Client: A phenylalanine on one of the target's loops, between an arginine and an asparagine, stands out at this site. The target is interleukin-18-binding protein isoform X1 from Spea bombifrons, possibly just one domain: MPVAQPASSWSGQGRLGNFYLYVLLIAYSCIGPHVEALKDQPKILYPENHTTITVDREKDFKLSCIAESTWPRFNIVYWLADNNFIENAFPDERVREVPETRNNSHSTTARVATSLVFSEIKPADLNTNFTCVIADPSGVDITHVTLKKPCPAEEVAE

The starting design is a 64-residue minibinder: NEEEKEILEFLKELGKIAGDEEEFEKLAKKFKKRLEEEDDEDSPEVKFFAKIDLPEYFEYLKKN

Folding the sequences together gives this model.
């Protein structure tokens, strides 16, 4: 049995110990998790799921959805009201969905956004579950949003 | 080819979230309109998409 040198700069290197540590590091590198070039699922960045947003104006209120996709071209983002398309839920266009905007500069991911514009807020809107959806070939993400009015003391004034 | 497969995979994903053929077609046409605005009408993707019978493809997706 070879004599181990304690406490020197070699102390962490018992002949078998260093060999096993080195072999384990090599084996871990060879059989550890591989980072593969997989496309991530789409993700809604804003709003957070189940957020309640306070309506800060009765006219021209805007509700925005911002999402991210690793598919720069093959994605869509859109809103629903109680699981209905906005144009079907609001045929009079009191609530309308504005066209998407996209920004994918300097990135393998696209940032896409769409918004609802309310020309007027009505009481029924406070009981509506608005849903933003992002879809791409990798999957789907959704966010549910509800609205509320500000403090009732402001409402009592008239 | 690869881009054609990607379009079909995207339509498959849209088929999963659509509750019926009408919803599927609305989602697919929303994407088609965006492609037409970004690409020339001569682009391979726009041409390939134009060949797809959306009702027939939705029915295929429901079987599989």

How does it sit?

Consultant: Its first two helices lie across the target's Phe74 and Ile76, the first reaching Pro137 and the second Tyr78 and Phe85. All structures and outcomes here come from computation, not measurement. Each step mutates the binder and is compared with the template, the best design so far.

Client: The first step is p.Glu13Met. The glutamate, in helix 1, touches the target's Gly139. What happens?

Consultant: The design ranks far better and becomes the template. Methionine lies against the target's Asp136, Pro137, Gly139 and Val140. A flexible, nonpolar chain probably covers this stretch more comfortably than an acid so close to Asp136.

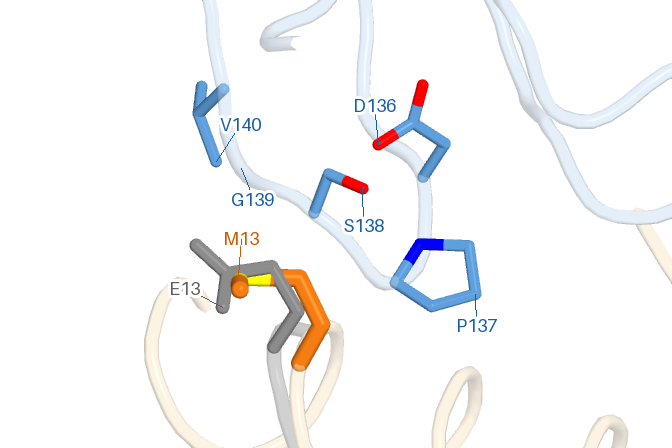
The p.Glu13Met mutation by target residues Asp136 to Val140, with the old side chain gray, the new one orange and the target blue. The close-ups each come from a single predicted structure, whose polar contacts are dashed; only those that persist from model to model count as bonds in the text.

Client: What about p.Phe10Met + p.Lys26Gln? Phe10 rests on the target's Phe74, Asn75, Ile76, Asp136 and Pro137, while Lys26, in helix 2, meets its Phe85 and pairs with Glu87.

Consultant: Together they rank better, and both are carried forward. Met10 keeps those neighbors and adds Ala135; Gln26 stays on Phe85 and hydrogen-bonds to Glu87 and Asn88. A more adaptable fit or the hydrogen bonds could be responsible, but neither mutation can be credited alone.

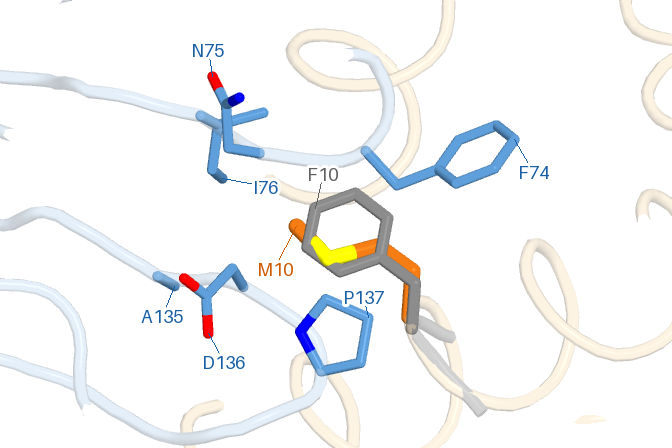
The p.Phe10Met mutation among target residues Phe74 to Ile76 and Ala135 to Pro137.

Client: And p.Arg34Tyr + p.Leu35Tyr? Arg34 hydrogen-bonds to the target's Asn75 and Pro72 backbone, lying against Arg102 despite their like charges. Leu35 touches Phe74.

Consultant: That pair ranks worse. Tyr34 hydrogen-bonds to Arg102 but gives up the bonds to the loop, while Tyr35 remains on Phe74. Those lost bonds are a plausible cause, though the bulk at 35 may also matter.

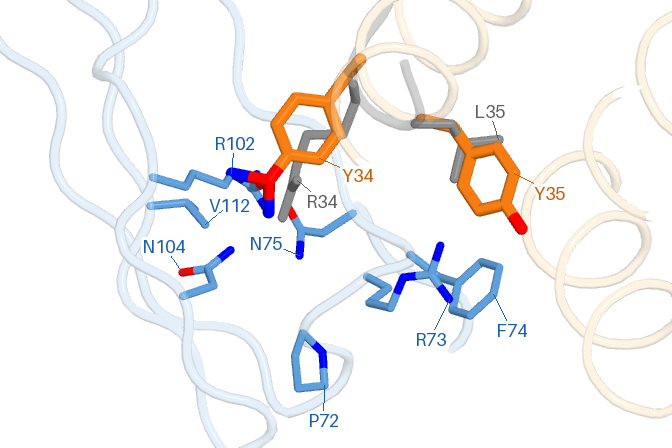
The p.Arg34Tyr + p.Leu35Tyr mutations near target residues Pro72 to Asn75 and Arg102.

Client: What does p.Met13Arg do, given that the methionine covers the target's Asp136, Pro137, Gly139 and Val140?

Consultant: It ranks about the same, so Met13 stays. Arginine hydrogen-bonds to the backbone of Asp136, Pro137 and Ser138, apparently making up for reduced packing. The position seems to suit a long side chain that is not acidic.

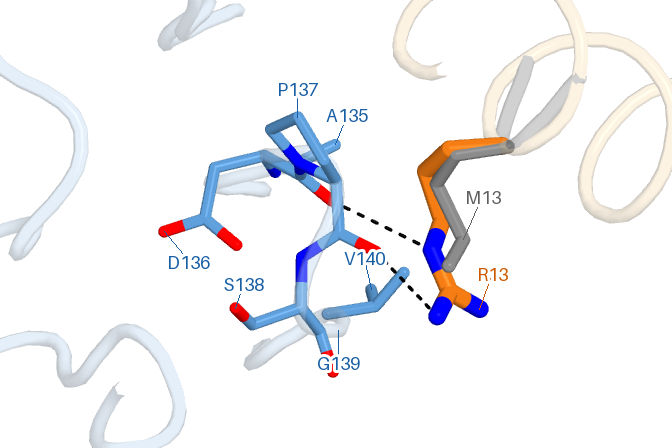
The p.Met13Arg mutation by target residues Ala135 to Val140, with the old binder laid onto the new pose.

Client: Leu27, in helix 2, sits against the target's Tyr78 and Phe85. How does p.Leu27Phe fare?

Consultant: It ranks far worse. The ring reaches the same residues, but the binder's Ile17 loses Val140 and its Gln26 loses the bond to Glu87. A large, rigid ring may wedge the surfaces apart.

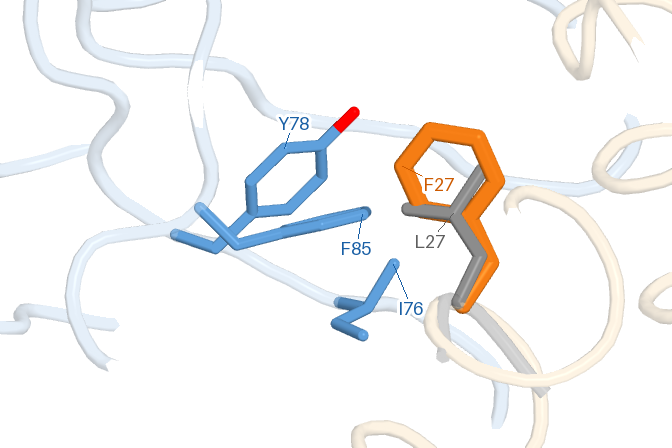
The p.Leu27Phe mutation beside the target's Ile76, Tyr78 and Phe85.

Client: Take p.Lys30Ile. The lysine lies along the target's Tyr78 and Phe85 and forms salt bridges with Glu87 and Glu97.

Consultant: The ranking holds steady, and Lys30 is kept. Isoleucine packs against Ile76, Tyr78 and Phe85, while the binder's Lys29 takes over pairing with Glu87. Those gains may offset the lost salt bridges.

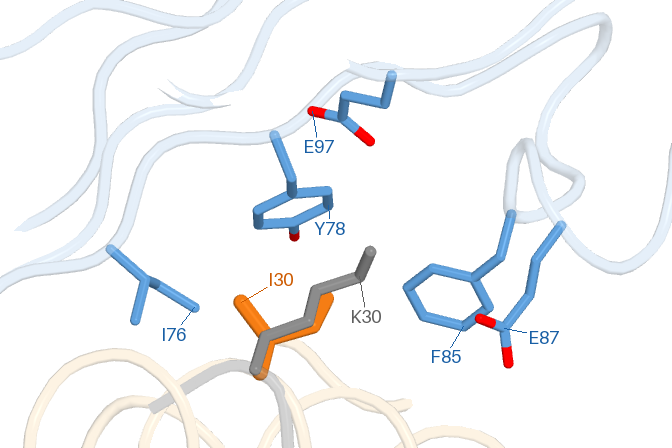
The p.Lys30Ile mutation among the target's Ile76, Tyr78, Phe85, Glu87 and Glu97.

Client: And p.Leu27Ile, at the leucine touching the target's Tyr78 and Phe85?

Consultant: It ranks level with the template. Isoleucine keeps both contacts, which suggests that an aliphatic chain of leucine's size fits whichever way it branches.

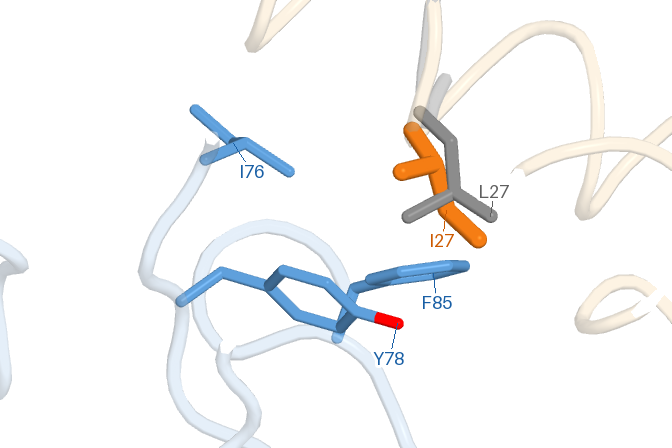
The p.Leu27Ile mutation beside the target's Ile76, Tyr78 and Phe85.

Client: Met10 nestles between the target's Phe74 to Ile76 stretch and its Ala135 to Pro137 stretch. What comes of p.Met10Lys?

Consultant: The design ranks far worse, and its pose shifts. Lysine only grazes Arg73 and Phe74, and the binder's Glu6 comes away from Trp71 and Phe74. This spot accepts phenylalanine and methionine, so the likely problem is the cost of burying a charge.

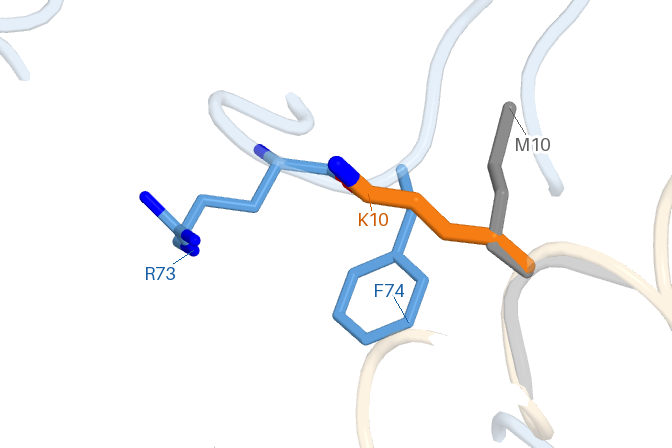
The p.Met10Lys mutation near the target's Arg73 and Phe74, with the old binder laid onto the new pose.

Client: Asp39, in the loop after helix 2, makes a salt bridge with the target's Arg73. What about p.Asp39Phe?

Consultant: This ranks better and gives the new template. The ring packs against Arg73 and Phe74, and the binder's Glu3 and Glu38 gain packing on that loop too, although its Glu45 lets go of Arg73. Covering the loop seems worth more than these salt bridges, which probably have to compete with water.

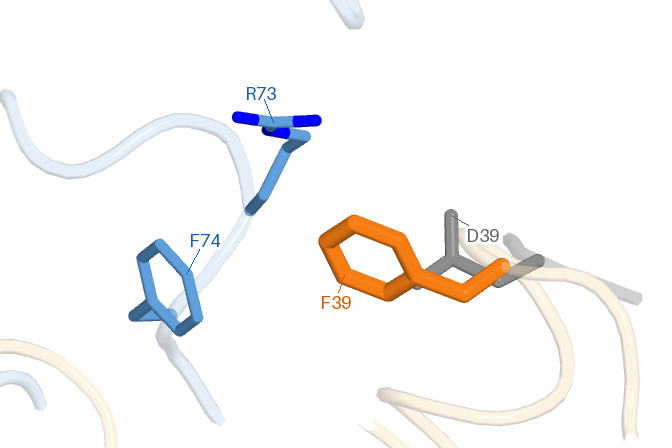
The p.Asp39Phe mutation by the target's Arg73 and Phe74, with the old binder laid onto the new pose.

Client: Its neighbor Glu38 touches the target's Arg73 and pairs with Arg102. Does p.Glu38Ala matter?

Consultant: The ranking hardly moves. Alanine still meets Arg73, so the salt bridge to Arg102 appears dispensable.

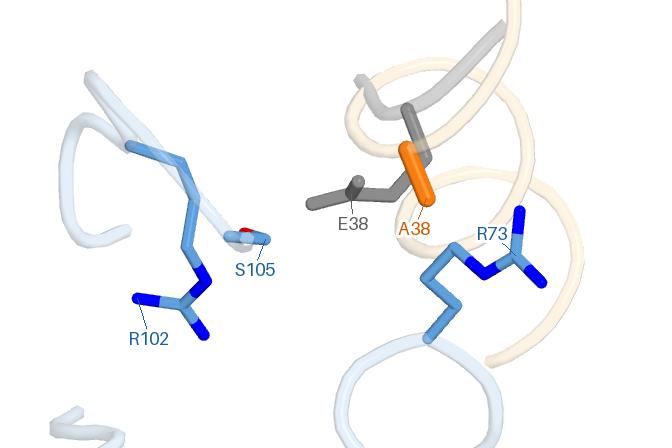
The p.Glu38Ala mutation near the target's Arg73, Arg102 and Ser105.

Client: In helix 1, Glu6 leans on the target's Trp71 and Phe74. How does p.Glu6Lys compare?

Consultant: The two rank alike. Lysine leans on the same rings, suggesting that the side chain's carbon stem matters more than the charge at its tip.

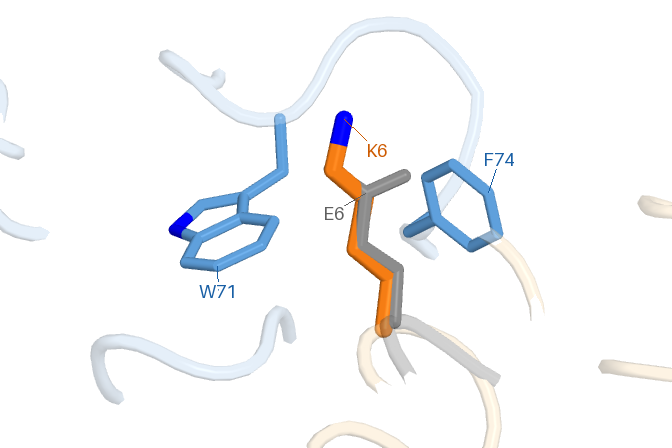
The p.Glu6Lys mutation beside the target's Trp71 and Phe74.

Client: Consider p.Glu23Met + p.Arg34Glu. Glu23 touches the target's Phe85, and Arg34 bonds to its Pro72 backbone and Asn75, next to Arg102.

Consultant: The combination ranks far worse. No reliable pose emerges, so there are no new contacts to describe. Glutamate cannot donate arginine's hydrogen bonds and might be repelled by the target's Glu100, but Met23 could share the blame.

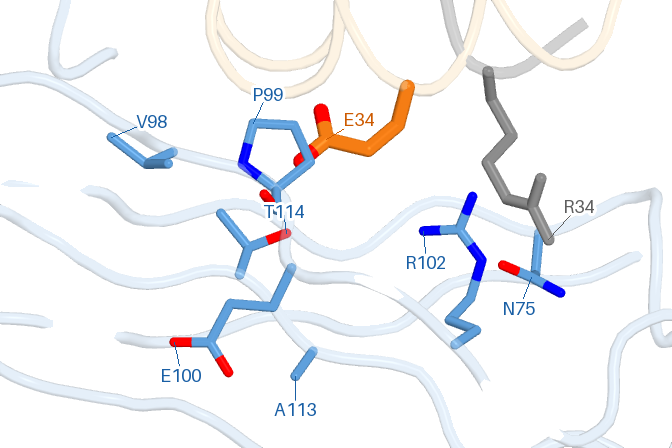
The p.Arg34Glu mutation near the target's Asn75, Glu100 and Arg102, with the variant laid onto the earlier design's pose.

Client: What of p.Gly19Phe, where the glycine, in the loop after helix 1, has no lasting contact with the target?

Consultant: The ranking is essentially unchanged. Phenylalanine finds no stable partner either, presumably because the target is out of reach.

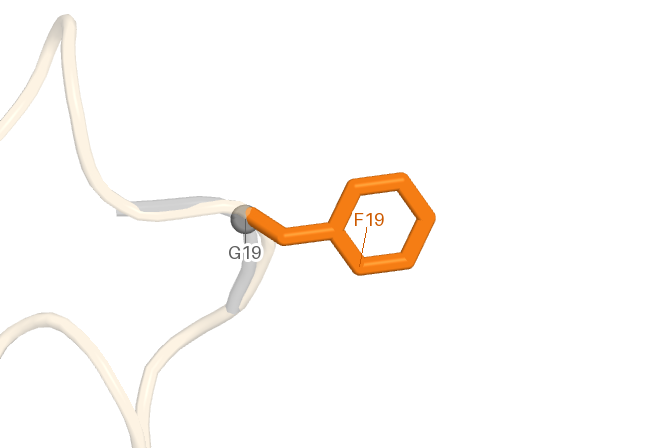
The p.Gly19Phe mutation, with no target residue close enough to be drawn.

Client: Glu37, in helix 2, just brushes the target's Pro99. And with p.Glu37Tyr?

Consultant: It ranks much like the template. Tyrosine packs against Thr101, but that contact at the rim seems to add little.

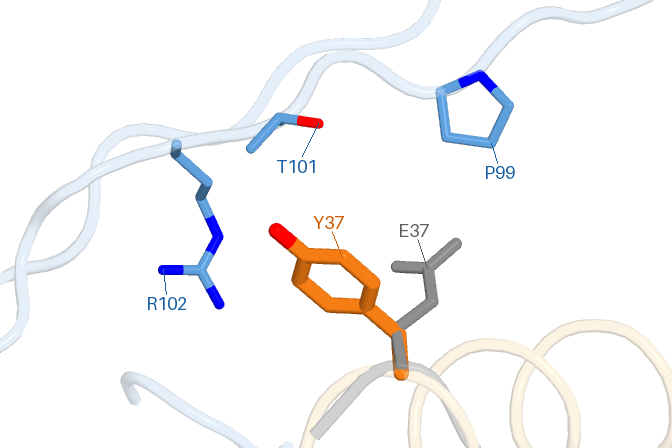
The p.Glu37Tyr mutation near the target's Pro99, Thr101 and Arg102.

Client: How about p.Glu3Phe + p.Leu27Met? Glu3 pairs with the target's Arg73 and touches Phe74; Leu27 meets Tyr78 and Phe85.

Consultant: They rank on a par with the template. Phe3 only skims Phe74, and Met27 keeps both of leucine's partners. Unless the effects cancel, the salt bridge is expendable and a flexible nonpolar chain fits at 27.

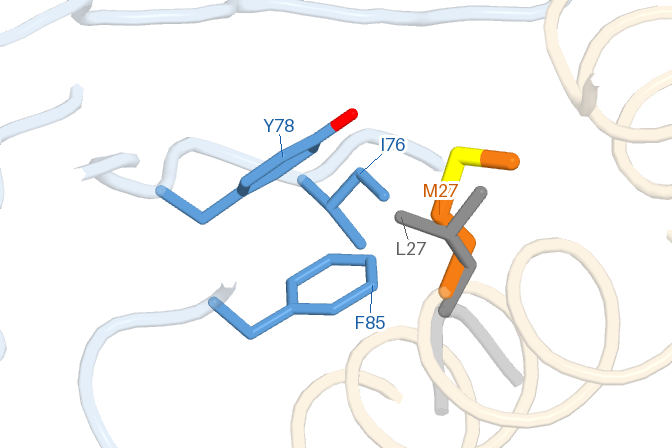
The p.Leu27Met mutation beside the target's Ile76, Tyr78 and Phe85.

Client: And p.Glu6Arg, at the glutamate resting on the target's Trp71 and Phe74?

Consultant: It ranks neither better nor worse. Arginine keeps both contacts despite bringing its charge near Arg73, so again length seems to count for more than charge.

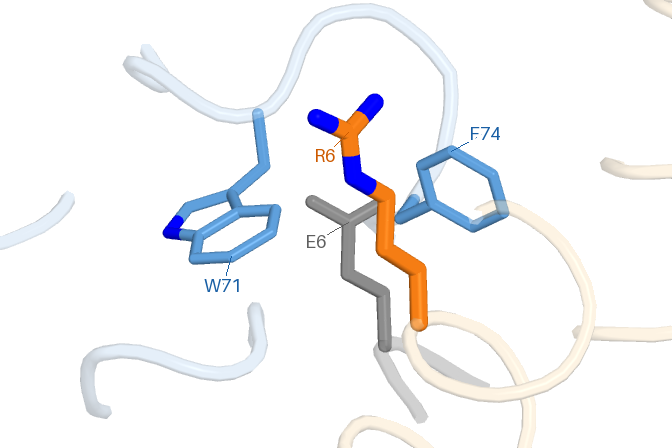
The p.Glu6Arg mutation beside the target's Trp71 and Phe74.

Client: What does p.Glu37Gln change, given the glutamate's faint contact with the target's Pro99?

Consultant: The ranking stays put. Glutamine touches Pro99 just as lightly, so the charge there appears unimportant.

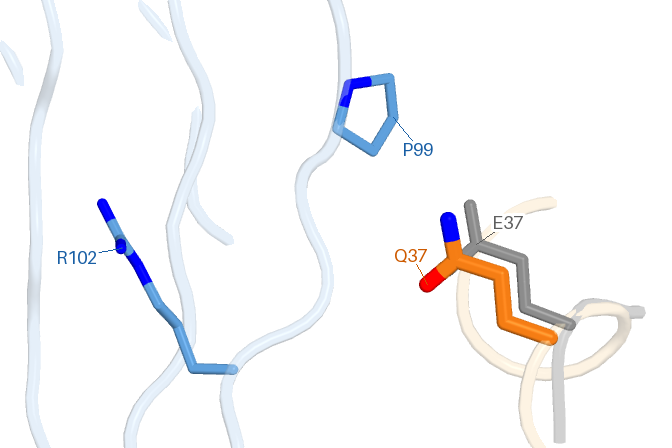
The p.Glu37Gln mutation near the target's Pro99 and Arg102.

Client: Glu9, in helix 1, lies against the target's Pro137. What about p.Glu9Leu?

Consultant: It ranks about even. Leucine keeps Pro137 and also reaches the target's Glu36, a charged partner that probably offers it little.

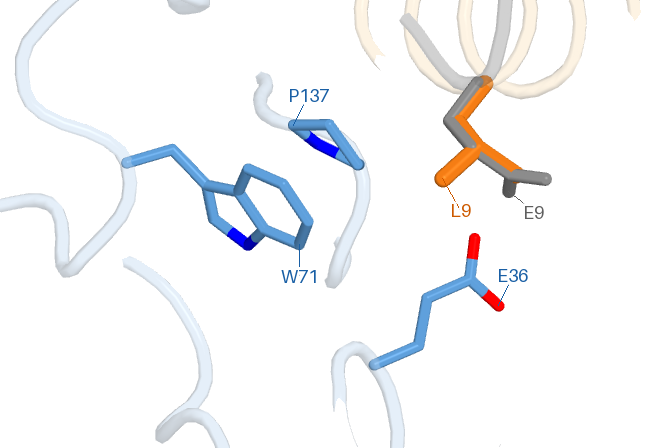
The p.Glu9Leu mutation near the target's Glu36, Trp71 and Pro137.

Client: And p.Lys51Ser, in helix 3, where the lysine has no consistent target contact?

Consultant: There is no real difference in rank. Serine likewise stays clear of the interface.

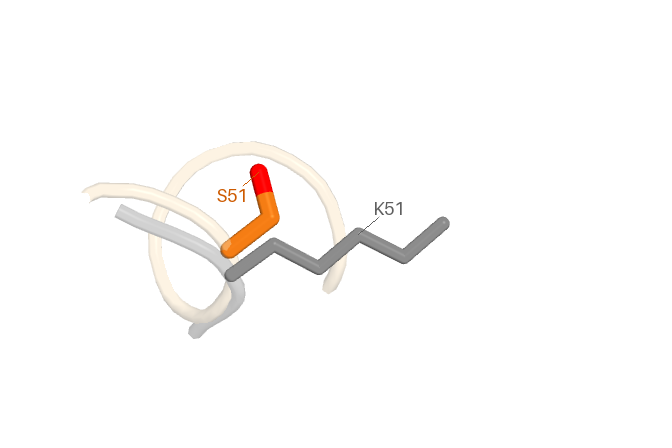
The p.Lys51Ser mutation, with no target residue near enough to be drawn.

Client: Which design is best overall?

Consultant: The one carrying p.Phe10Met + p.Glu13Met + p.Lys26Gln + p.Asp39Phe. It ranks far better than the start and has a confidently predicted interface. Its sequence is: NEEEKEILEMLKMLGKIAGDEEEFEQLAKKFKKRLEEEFDEDSPEVKFFAKIDLPEYFEYLKKN

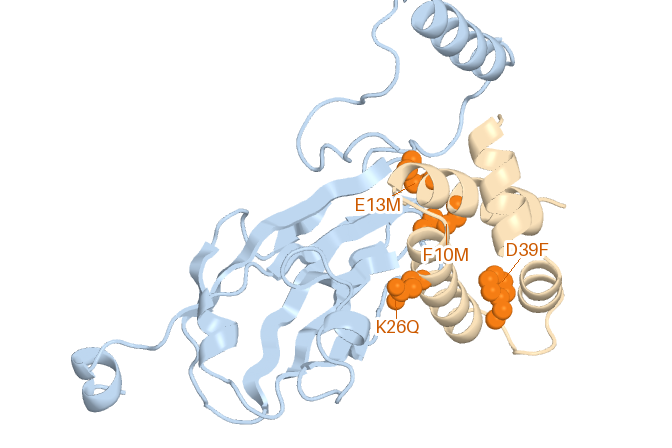
The whole final complex, with the target pale blue, the binder pale orange and the side chains that differ from the start as orange spheres.

Client: So what does this target want from a binder?

Consultant: The predictions favor nonpolar cover around the target's Phe74 and Ile76. On the binder, that means an uncharged, hydrophobic residue at 10, such as methionine, and phenylalanine at 39 against the target's Arg73 and Phe74. Ile7, Leu14, Phe31 and Leu35 complete that cover in the model, though none is tested alone. Position 13 does well with methionine or arginine along the target's Asp136 to Gly139, and position 27 with a medium-sized aliphatic chain against its Tyr78 and Phe85.

Gln26 and Arg34 supply hydrogen bonds and look worth keeping, although the evidence comes only from paired mutations. Positions 6, 9, 30, 37 and 38 tolerate the replacements tried, and several salt bridges appear optional. The predictions argue against lysine at 10, an acid at 13, phenylalanine at 27 and, less certainly, removing the arginine at 34.